# A nanobody against a bacterial putative gamma-glutamylcyclotransferase

The nanobody covers a surface of helices and loops on its target, a putative gamma-glutamylcyclotransferase from bacteria. One helical stretch offers methionine and aromatic side chains among glutamates. Nearby, a tyrosine lies between a polar loop and an acidic patch.

Target sequence: MERLFVYGTLAPGRSNHYVLEDISGNWEAATLTAYMLDEGWGLEQGFPGIVPSDEGKEVRGSVFSSDHLSEYWSMIDEFEGSDYQRVLVQVRIESDEVIEAYVYALAT

Starting nanobody sequence: QVQLVETGGGLVQPGGSLRLSCTASGFTVGVLLMNWVRQAPGKGLEWLSSIRLMRGRKTYADSVKGRFTISRDNAKNTLYLQMNSLQPDDTAVYFCARGDPRYPFDPKNYWGQGTQVTVSS

Folding the sequences together gives this model.
Amino acid sequence: MERLFVYGTLAPGRSNHYVLEDISGNWEAATLTAYMLDEGWGLEQGFPGIVPSDEGKEVRGSVFSSDHLSEYWSMIDEFEGSDYQRVLVQVRIESDEVIEAYVYALAT
Amino acid sequence: QVQLVETGGGLVQPGGSLRLSCTASGFTVGVLLMNWVRQAPGKGLEWLSSIRLMRGRKTYADSVKGRFTISRDNAKNTLYLQMNSLQPDDTAVYFCARGDPRYPFDPKNYWGQGTQVTVSS
């Protein structure tokens, strides 16, 4: 079981959800703490960027959980491109439980 | 930098065939959603066909099903559209595109410049 936190257009009903659409799994609401590079970034700007940090602010999103994500990481990495890096972070789900998930953060 | 370049358009008589090519750079054509879309004179964009993701599932618009075939050659990073039984109403500029065609202006969607196909007697 691997997990991906999304806060942008990969989420269900959003413009790039096709990247995840054929992967069997479950969605649930979640938050993480991060700095947002462009807090006013709307859909017309595309992709918000974050840097995970305990000193950041709450970022609302969703966690996708799947036993099949290992088969697709190379595809998702290709979609996100070299401006982003996939890192393991702690996220909080609606039950207030803290779980581990990957997120695409701004690359350093 | 992501780029898509279409080739293979031209003039063909009704009933004829053409094969379009779309060469990609900056990403791997075999792992993402790829599409052929056309725009006839004075009309909007019409989605024709897609090939999805690593498993390569193919879909077609009813208007071209049975006449057009989408394919790809991952070694050449190239997407193809084989077009058979062409008719005058297939005259259009043909584009290859990466991403969900329902969102043509999404910043993660990329389009080629297009190639003209003209079907005329």
């Amino acid at each position: 079981m691997e997990r991906l936190f999304v806060y942008g257009t990969l989420a269900p009903g959003r413009s790039n959800h096709y990247v995840l659409e054929d992967i069997s799994g479950n969605w649930e609401a979640a938050t993480l703490t991060a700095y947002m590079l462009d807090e006013g970034w709307g859909l017309e700007q595309g992709f918000p960027g974050i840097v995970p940090s305990d000193e950041g602010k709450e970022v609302r999103g969703s966690v996708f959980s799947s036993d099949h994500l290992s088969e697709y990481w190379s595809m998702i990495d290709e979609f996100e491109g070299s401006d982003y890096q996939r890192v393991l972070v702690q996220v909080r789900i609606e039950s207030d439980e803290v779980i581990e998930a990957y997120v695409y953060a701004l690359a350093t | 930098q992501v780029q898509l370049v279409e080739t293979g358009g031209g003039l063909v008589q009704p009933g004829g065939s053409l094969r379009l090519s779309c060469t990609a750079s900056g990403f791997t054509v075999g792992v993402l959603l790829m599409n052929w879309v056309r725009q006839a004179p004075g009309k909007g964009l019409e989605w024709l066909s897609s090939i999805r993701l690593m498993r390569g599932r193919k879909t077609y618009a009813d208007s071209v099903k049975g006449r057009f075939t989408i394919s790809r050659d991952n070694a050449k990073n190239t997407l193809y559209l084989q077009m058979n039984s062409l008719q005058p109403d297939d005259t259009a500029v043909y584009f290859c595109a990466r991403g969900d065609p329902r969102y043509p202006f999404d910043p993660k969607n990329y389009w080629g410049q297009g190639t003209q196909v003209t079907v005329s007697s």

All structures and changes in binding described here come from computation, not from experiment. Residues are numbered sequentially along each chain, without an antibody numbering scheme, and CDR1, CDR2 and CDR3 are the nanobody's binding loops. Each trial makes one or more substitutions in the working design, the best variant so far, and is compared with it.

## Around the target's Y18 and M75

Problem 1. Binder G99, in CDR3, lies just within reach of target Y18. What does G99→D do?

Solution. The variant ranks worse, and G99 stays. No reliable binding arrangement emerges, so the aspartate's contacts are unknown. There may be little room for a side chain here, or the loop may need glycine's backbone freedom.

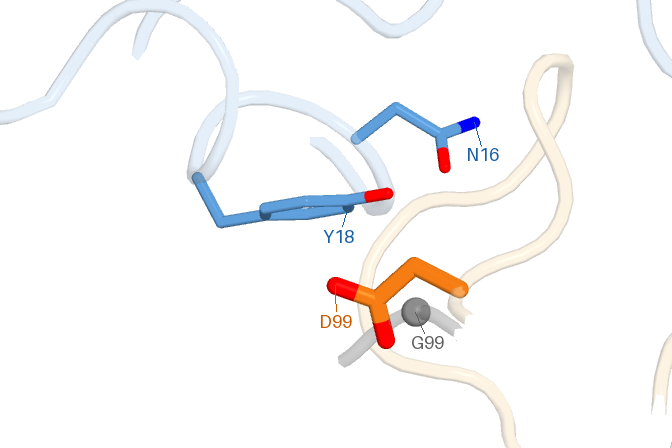
G99→D is laid onto the earlier design's pose near target N16 and Y18, with the old residue gray, the new one orange and the target's residues blue. Only one of the repeated predictions is pictured each time, with dashes for its possible hydrogen bonds; only those that persist from model to model count as bonds in the text.

Problem 2. In CDR1, binder V31 rests against target M75 and E78. How does V31→Y fare?

Solution. Computed binding is essentially unchanged, and the working design keeps valine. Tyrosine meets the same target residues, while binder L53 trades its contact with target M75 for one with D22. The larger ring seems to redistribute contact without a net gain.

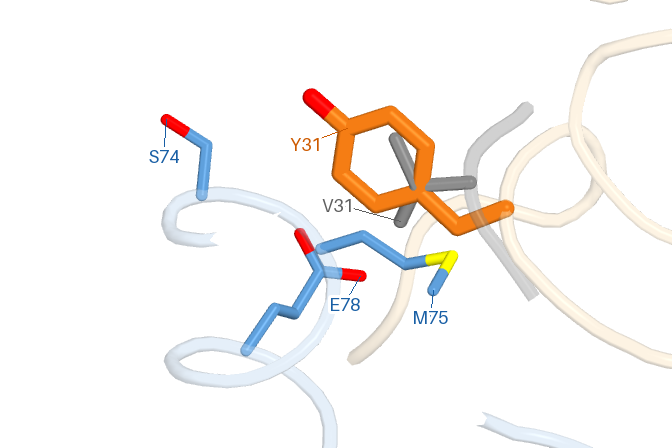
V31→Y is shown with target S74, M75 and E78.

Problem 3. In CDR2, binder L53 lies against target Y18 and M75, and binder R55 grazes target Y72. What follows from L53→P together with R55→S?

Solution. The pair ranks better, and both substitutions enter the working design. P53 only brushes target M75, and S55 has no lasting contact, so the contacts do not explain the gain. Proline may steady the loop by restricting its backbone, but neither substitution can be credited alone.

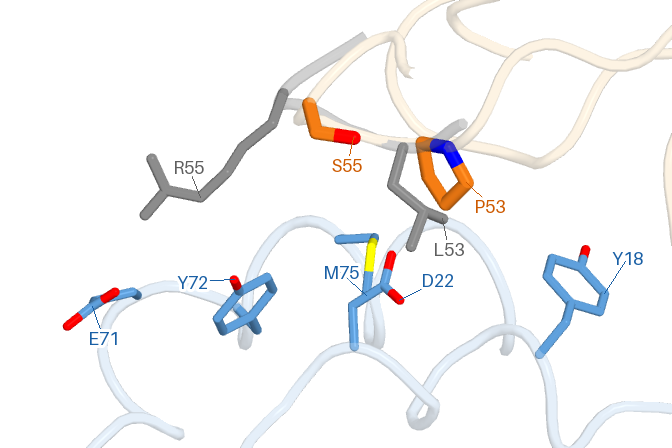
L53→P and R55→S are shown with target Y18, D22, E71, Y72 and M75.

## CDR3 and the polar loop

Problem 4. Binder Y103, in CDR3, leans on target S15. Does removing its hydroxyl with Y103→F matter?

Solution. The ranking stays about level, and Y103 remains. Phenylalanine also lies against S15, which suggests that the ring supplies this contact without help from the hydroxyl.

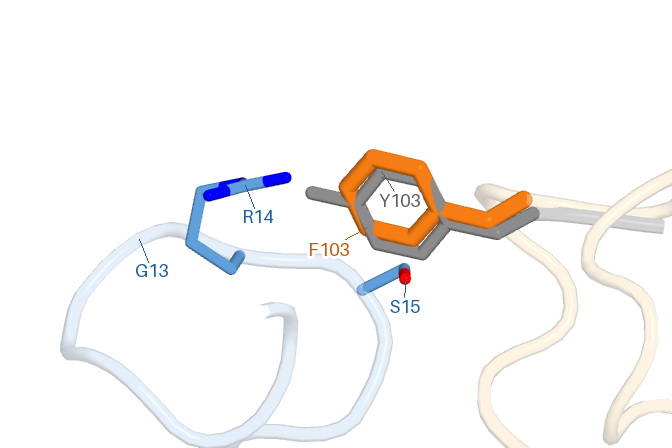
Y103→F is shown beside target G13, R14 and S15.

Problem 5. Binder Y110, at the end of CDR3, has no persistent contact with the target. What is the effect of Y110→F?

Solution. Predicted affinity hardly moves, so the substitution is not kept. F110 does not engage the target either, and the hydroxyl probably has no interface role to lose.

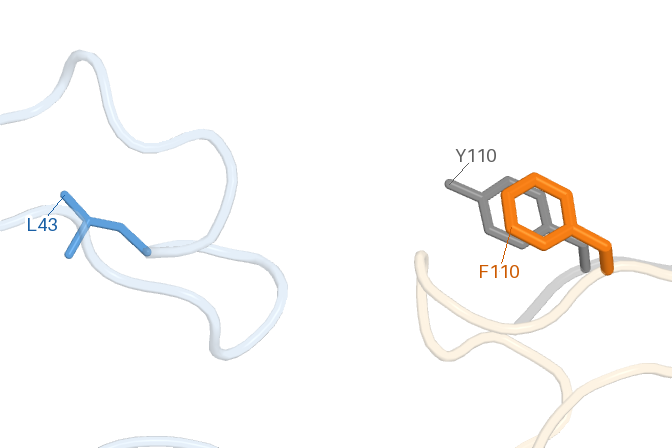
Y110→F is shown with target L43.

## The acidic patch and the neighboring helix

Problem 6. Binder R52, in CDR2, forms salt bridges with target E21 and D22 and a hydrogen bond to the backbone of target Y18. Binder F105, in CDR3, has no regular partner on the target. How do R52→T and F105→Y fare together?

Solution. Computed binding goes down sharply, and neither is kept. Neither new residue holds a contact with the target, and binder D106 no longer rests against target S15. Short, neutral threonine cannot replace arginine's salt bridges, a likely cause, although this trial does not separate the substitutions.

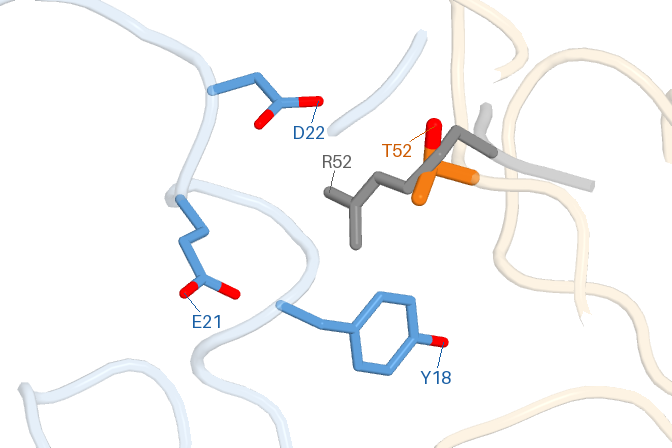
R52→T is shown with target Y18, E21 and D22.

Problem 7. With P53 and S55 in the working design, binder V31 contacts only target E78. What does V31→Y do in this setting?

Solution. It is expected to enhance affinity, and Y31 is carried forward. The tyrosine reaches both M75 and E78 on the target helix, while binder R52 settles against target D22 and binder P53 against target Y18. The same substitution is neutral in trial 2, so its value depends on CDR2. Plausibly, the ring covers a part of M75 that the altered loop leaves available.

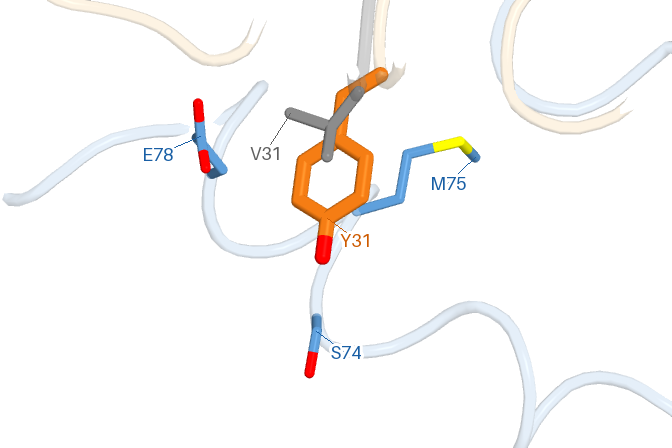
V31→Y is shown beside target S74, M75 and E78.

Problem 8. Binder R52 now lies against target D22, in addition to its salt bridges and its hydrogen bond to the target backbone. What happens with R52→L alone?

Solution. The variant ranks far worse, and R52 stays. The prediction cannot place this nanobody on the target with confidence. Leucine offers hydrocarbon bulk but neither a positive charge nor side-chain hydrogen bond donors, which the acidic patch appears to require.

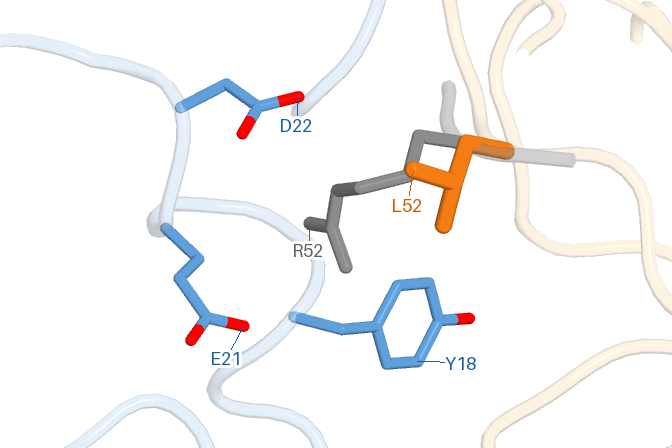
R52→L is shown with target Y18, E21 and D22.

## From the target's S15 to D22

Problem 9. Binder Y103 still rests on target S15. How does Y103→F fare now that the working design carries Y31?

Solution. Computed binding is again about the same, and tyrosine is retained. F103 touches target R14 as well as S15, so an added contact need not improve the ranking.

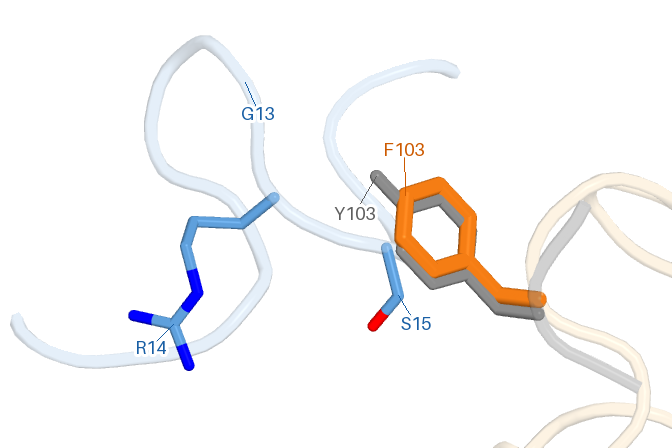
Y103→F is shown with target G13, R14 and S15.

Problem 10. Binder D100, in CDR3, makes only glancing contact with target S15 and Y18. What does D100→L do?

Solution. It is expected to reduce affinity greatly, and D100 remains. The variant has no dependable modelled position on the target. Aspartate's light contacts do not account for so large a loss; its small, charged side chain may help to shape CDR3.

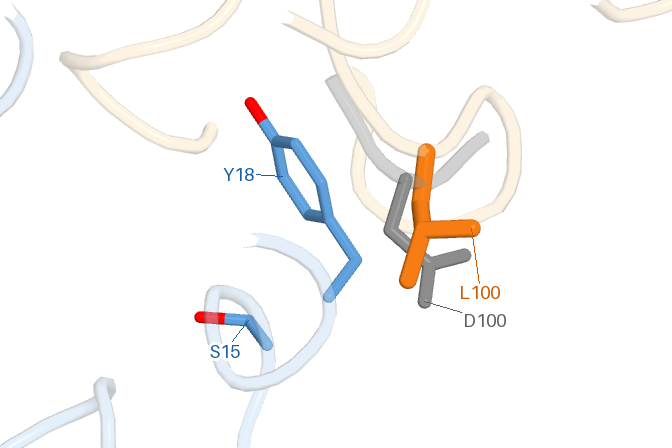
D100→L is shown near target S15 and Y18.

Problem 11. Binder R52 pairs with target E21 and D22 and bonds to the backbone of target Y18, a residue that binder P53 also touches. What comes of R52→Y with P53→Y?

Solution. Computed binding falls steeply, leaving the working design as it is. No convincing complex is predicted. Loss of the arginine fits the other results at position 52, but adjacent aromatic rings could also crowd the site, and the effects cannot be separated.

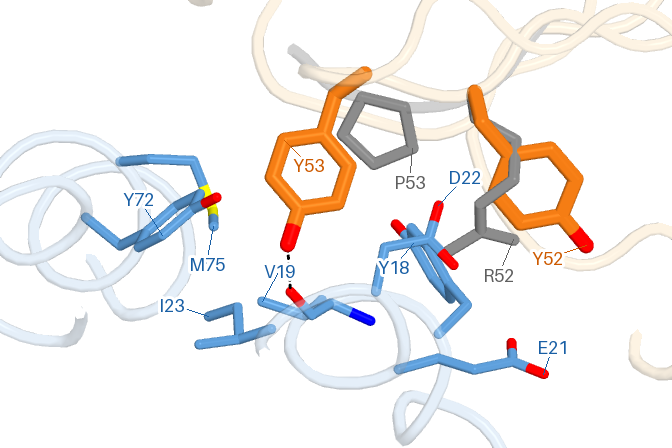
R52→Y and P53→Y are shown among target Y18, E21, D22, Y72 and M75.

## Around the target's F79 and Y18

Problem 12. Binder R98, at the base of CDR3, grazes target F79. How does R98→H compare?

Solution. It ranks worse and is set aside. H98 brushes target Y18 instead. Binder Y31 gains contact with target S74, but binder L32 loses target F79. The long arginine may support the packing between CDR1 and this helix.

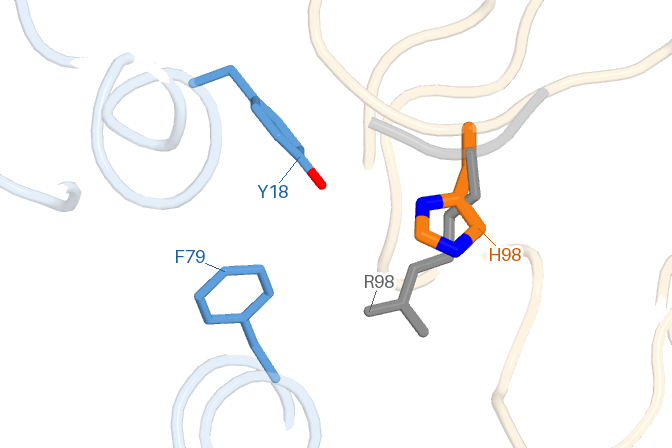
R98→H is shown with target Y18 and F79.

Problem 13. Binder L32, in CDR1, sits against target F79. What is the effect of L32→Y?

Solution. Computed binding goes up by a large margin, and Y32 joins the working design. It lies against both E78 and F79 of the target and forms a hydrogen bond to E78, while binder Y31 gains contact with target S74. Tyrosine probably suits this mixed surface because it offers a ring to the phenylalanine and a hydroxyl to the glutamate.

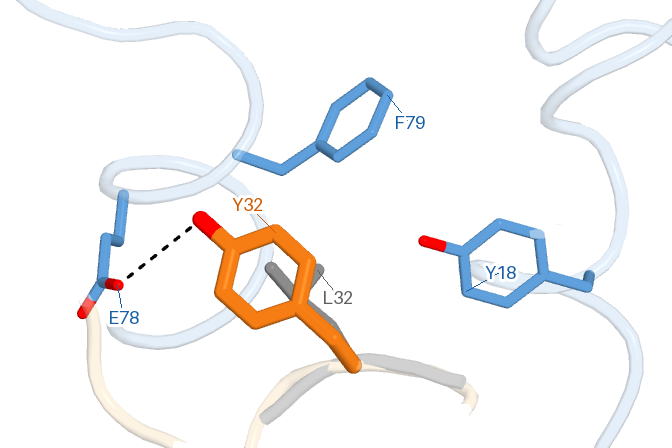
L32→Y is shown with target Y18, E78 and F79.

Problem 14. Binder L33, also in CDR1, rests on target Y18. What is the effect of L33→F?

Solution. This variant ranks far worse, so leucine stays. Its placement on the target is too uncertain for contacts to be read. Both side chains are hydrophobic, which points to size or shape: a rigid ring may not fit where leucine does.

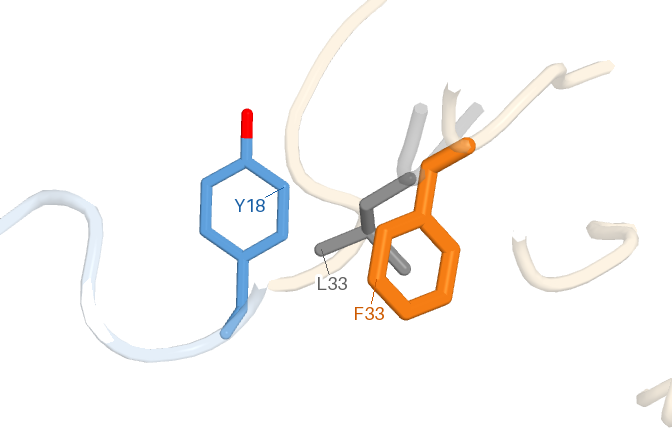
L33→F is shown beside target Y18.

## CDR3 beside the target's S15 and Y18

Problem 15. Binder Y103 continues to contact target S15. What does the smaller, more polar ring of Y103→H do?

Solution. Expected affinity shows no clear change, and Y103 is kept. Histidine preserves the S15 contact, as phenylalanine does, so this position seems to accept rings of quite different polarity.

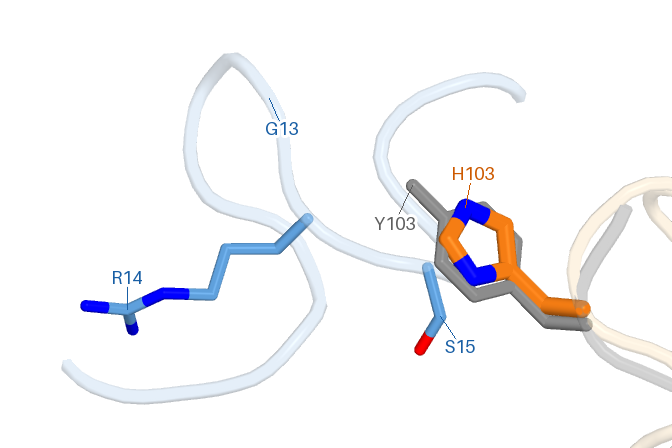
Y103→H is shown with target G13, R14 and S15.

Problem 16. Binder G99 lightly touches target Y18. How does G99→I fare?

Solution. Computed binding drops a long way, and glycine remains. I99 finds no consistent partner, and contacts shift along CDR3. Binder D100 meets target Y18, binder R102 forms a salt bridge with target E21, and binder Y103 bonds to the backbone of target G13, while binder P107 loses target W41. Since aspartate also ranks worse here, a side chain probably pushes the loop into a less favorable shape despite the new contacts.

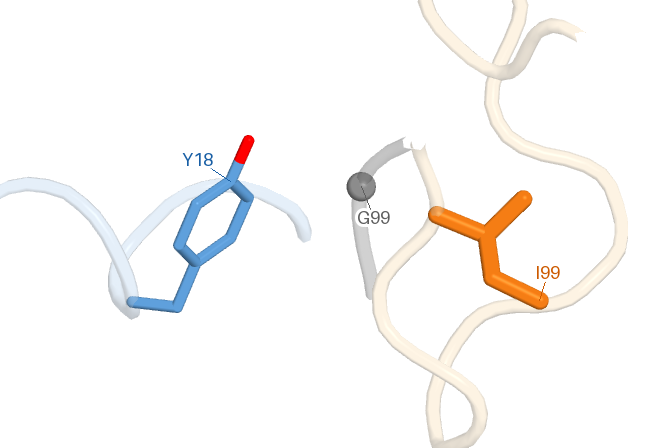
G99→I is shown near target Y18.

## The whole interface

The best design overall is the one from trial 13, which carries V31→Y, L32→Y, L53→P and R55→S. It ranks far better than the start, and its interface is predicted with confidence.

Final nanobody sequence: QVQLVETGGGLVQPGGSLRLSCTASGFTVGYYLMNWVRQAPGKGLEWLSSIRPMSGRKTYADSVKGRFTISRDNAKNTLYLQMNSLQPDDTAVYFCARGDPRYPFDPKNYWGQGTQVTVSS

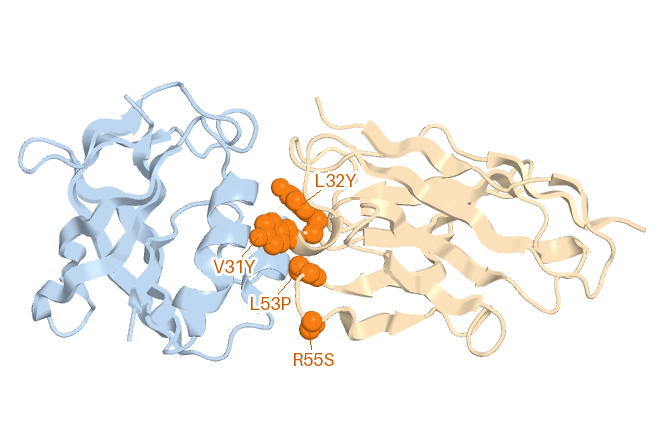
The final complex is shown with the target pale blue, the binder pale orange and the side chains that differ from the start as orange spheres.

## What this target wants from a binder

Against the target helix bearing S74, M75, E78 and F79, the predictions favor tyrosines at binder positions 31 and 32. Y32 gives the largest predicted gain, combining aromatic packing with a hydrogen bond to target E78. Y31 helps only once the binder carries P53 and S55, which are favored as a pair.

At the acidic patch of target E21 and D22, the predictions favor a long, positive side chain that donates hydrogen bonds: every variant lacking binder R52 ranks far worse. Binder R57 adds a salt bridge to target D22. Elsewhere in the model, binder T28 bonds to target E78, binder M54 covers target Y72 and M75, and binder D106 bonds to target S15, N16 and Q45. Binder P107 and K108 lie against target W41, with K108 also reaching target F79. No trial varies these supporting positions, so their tolerance is unknown.

Near target Y18, the predictions favor keeping binder L33, G99 and D100, along with the neighboring R98. They argue against phenylalanine at 33, histidine at 98, added bulk at 99 and leucine at 100, even where the original residue makes little contact. The ring swaps tried at binder positions 103 and 110 are tolerated but bring no predicted gain.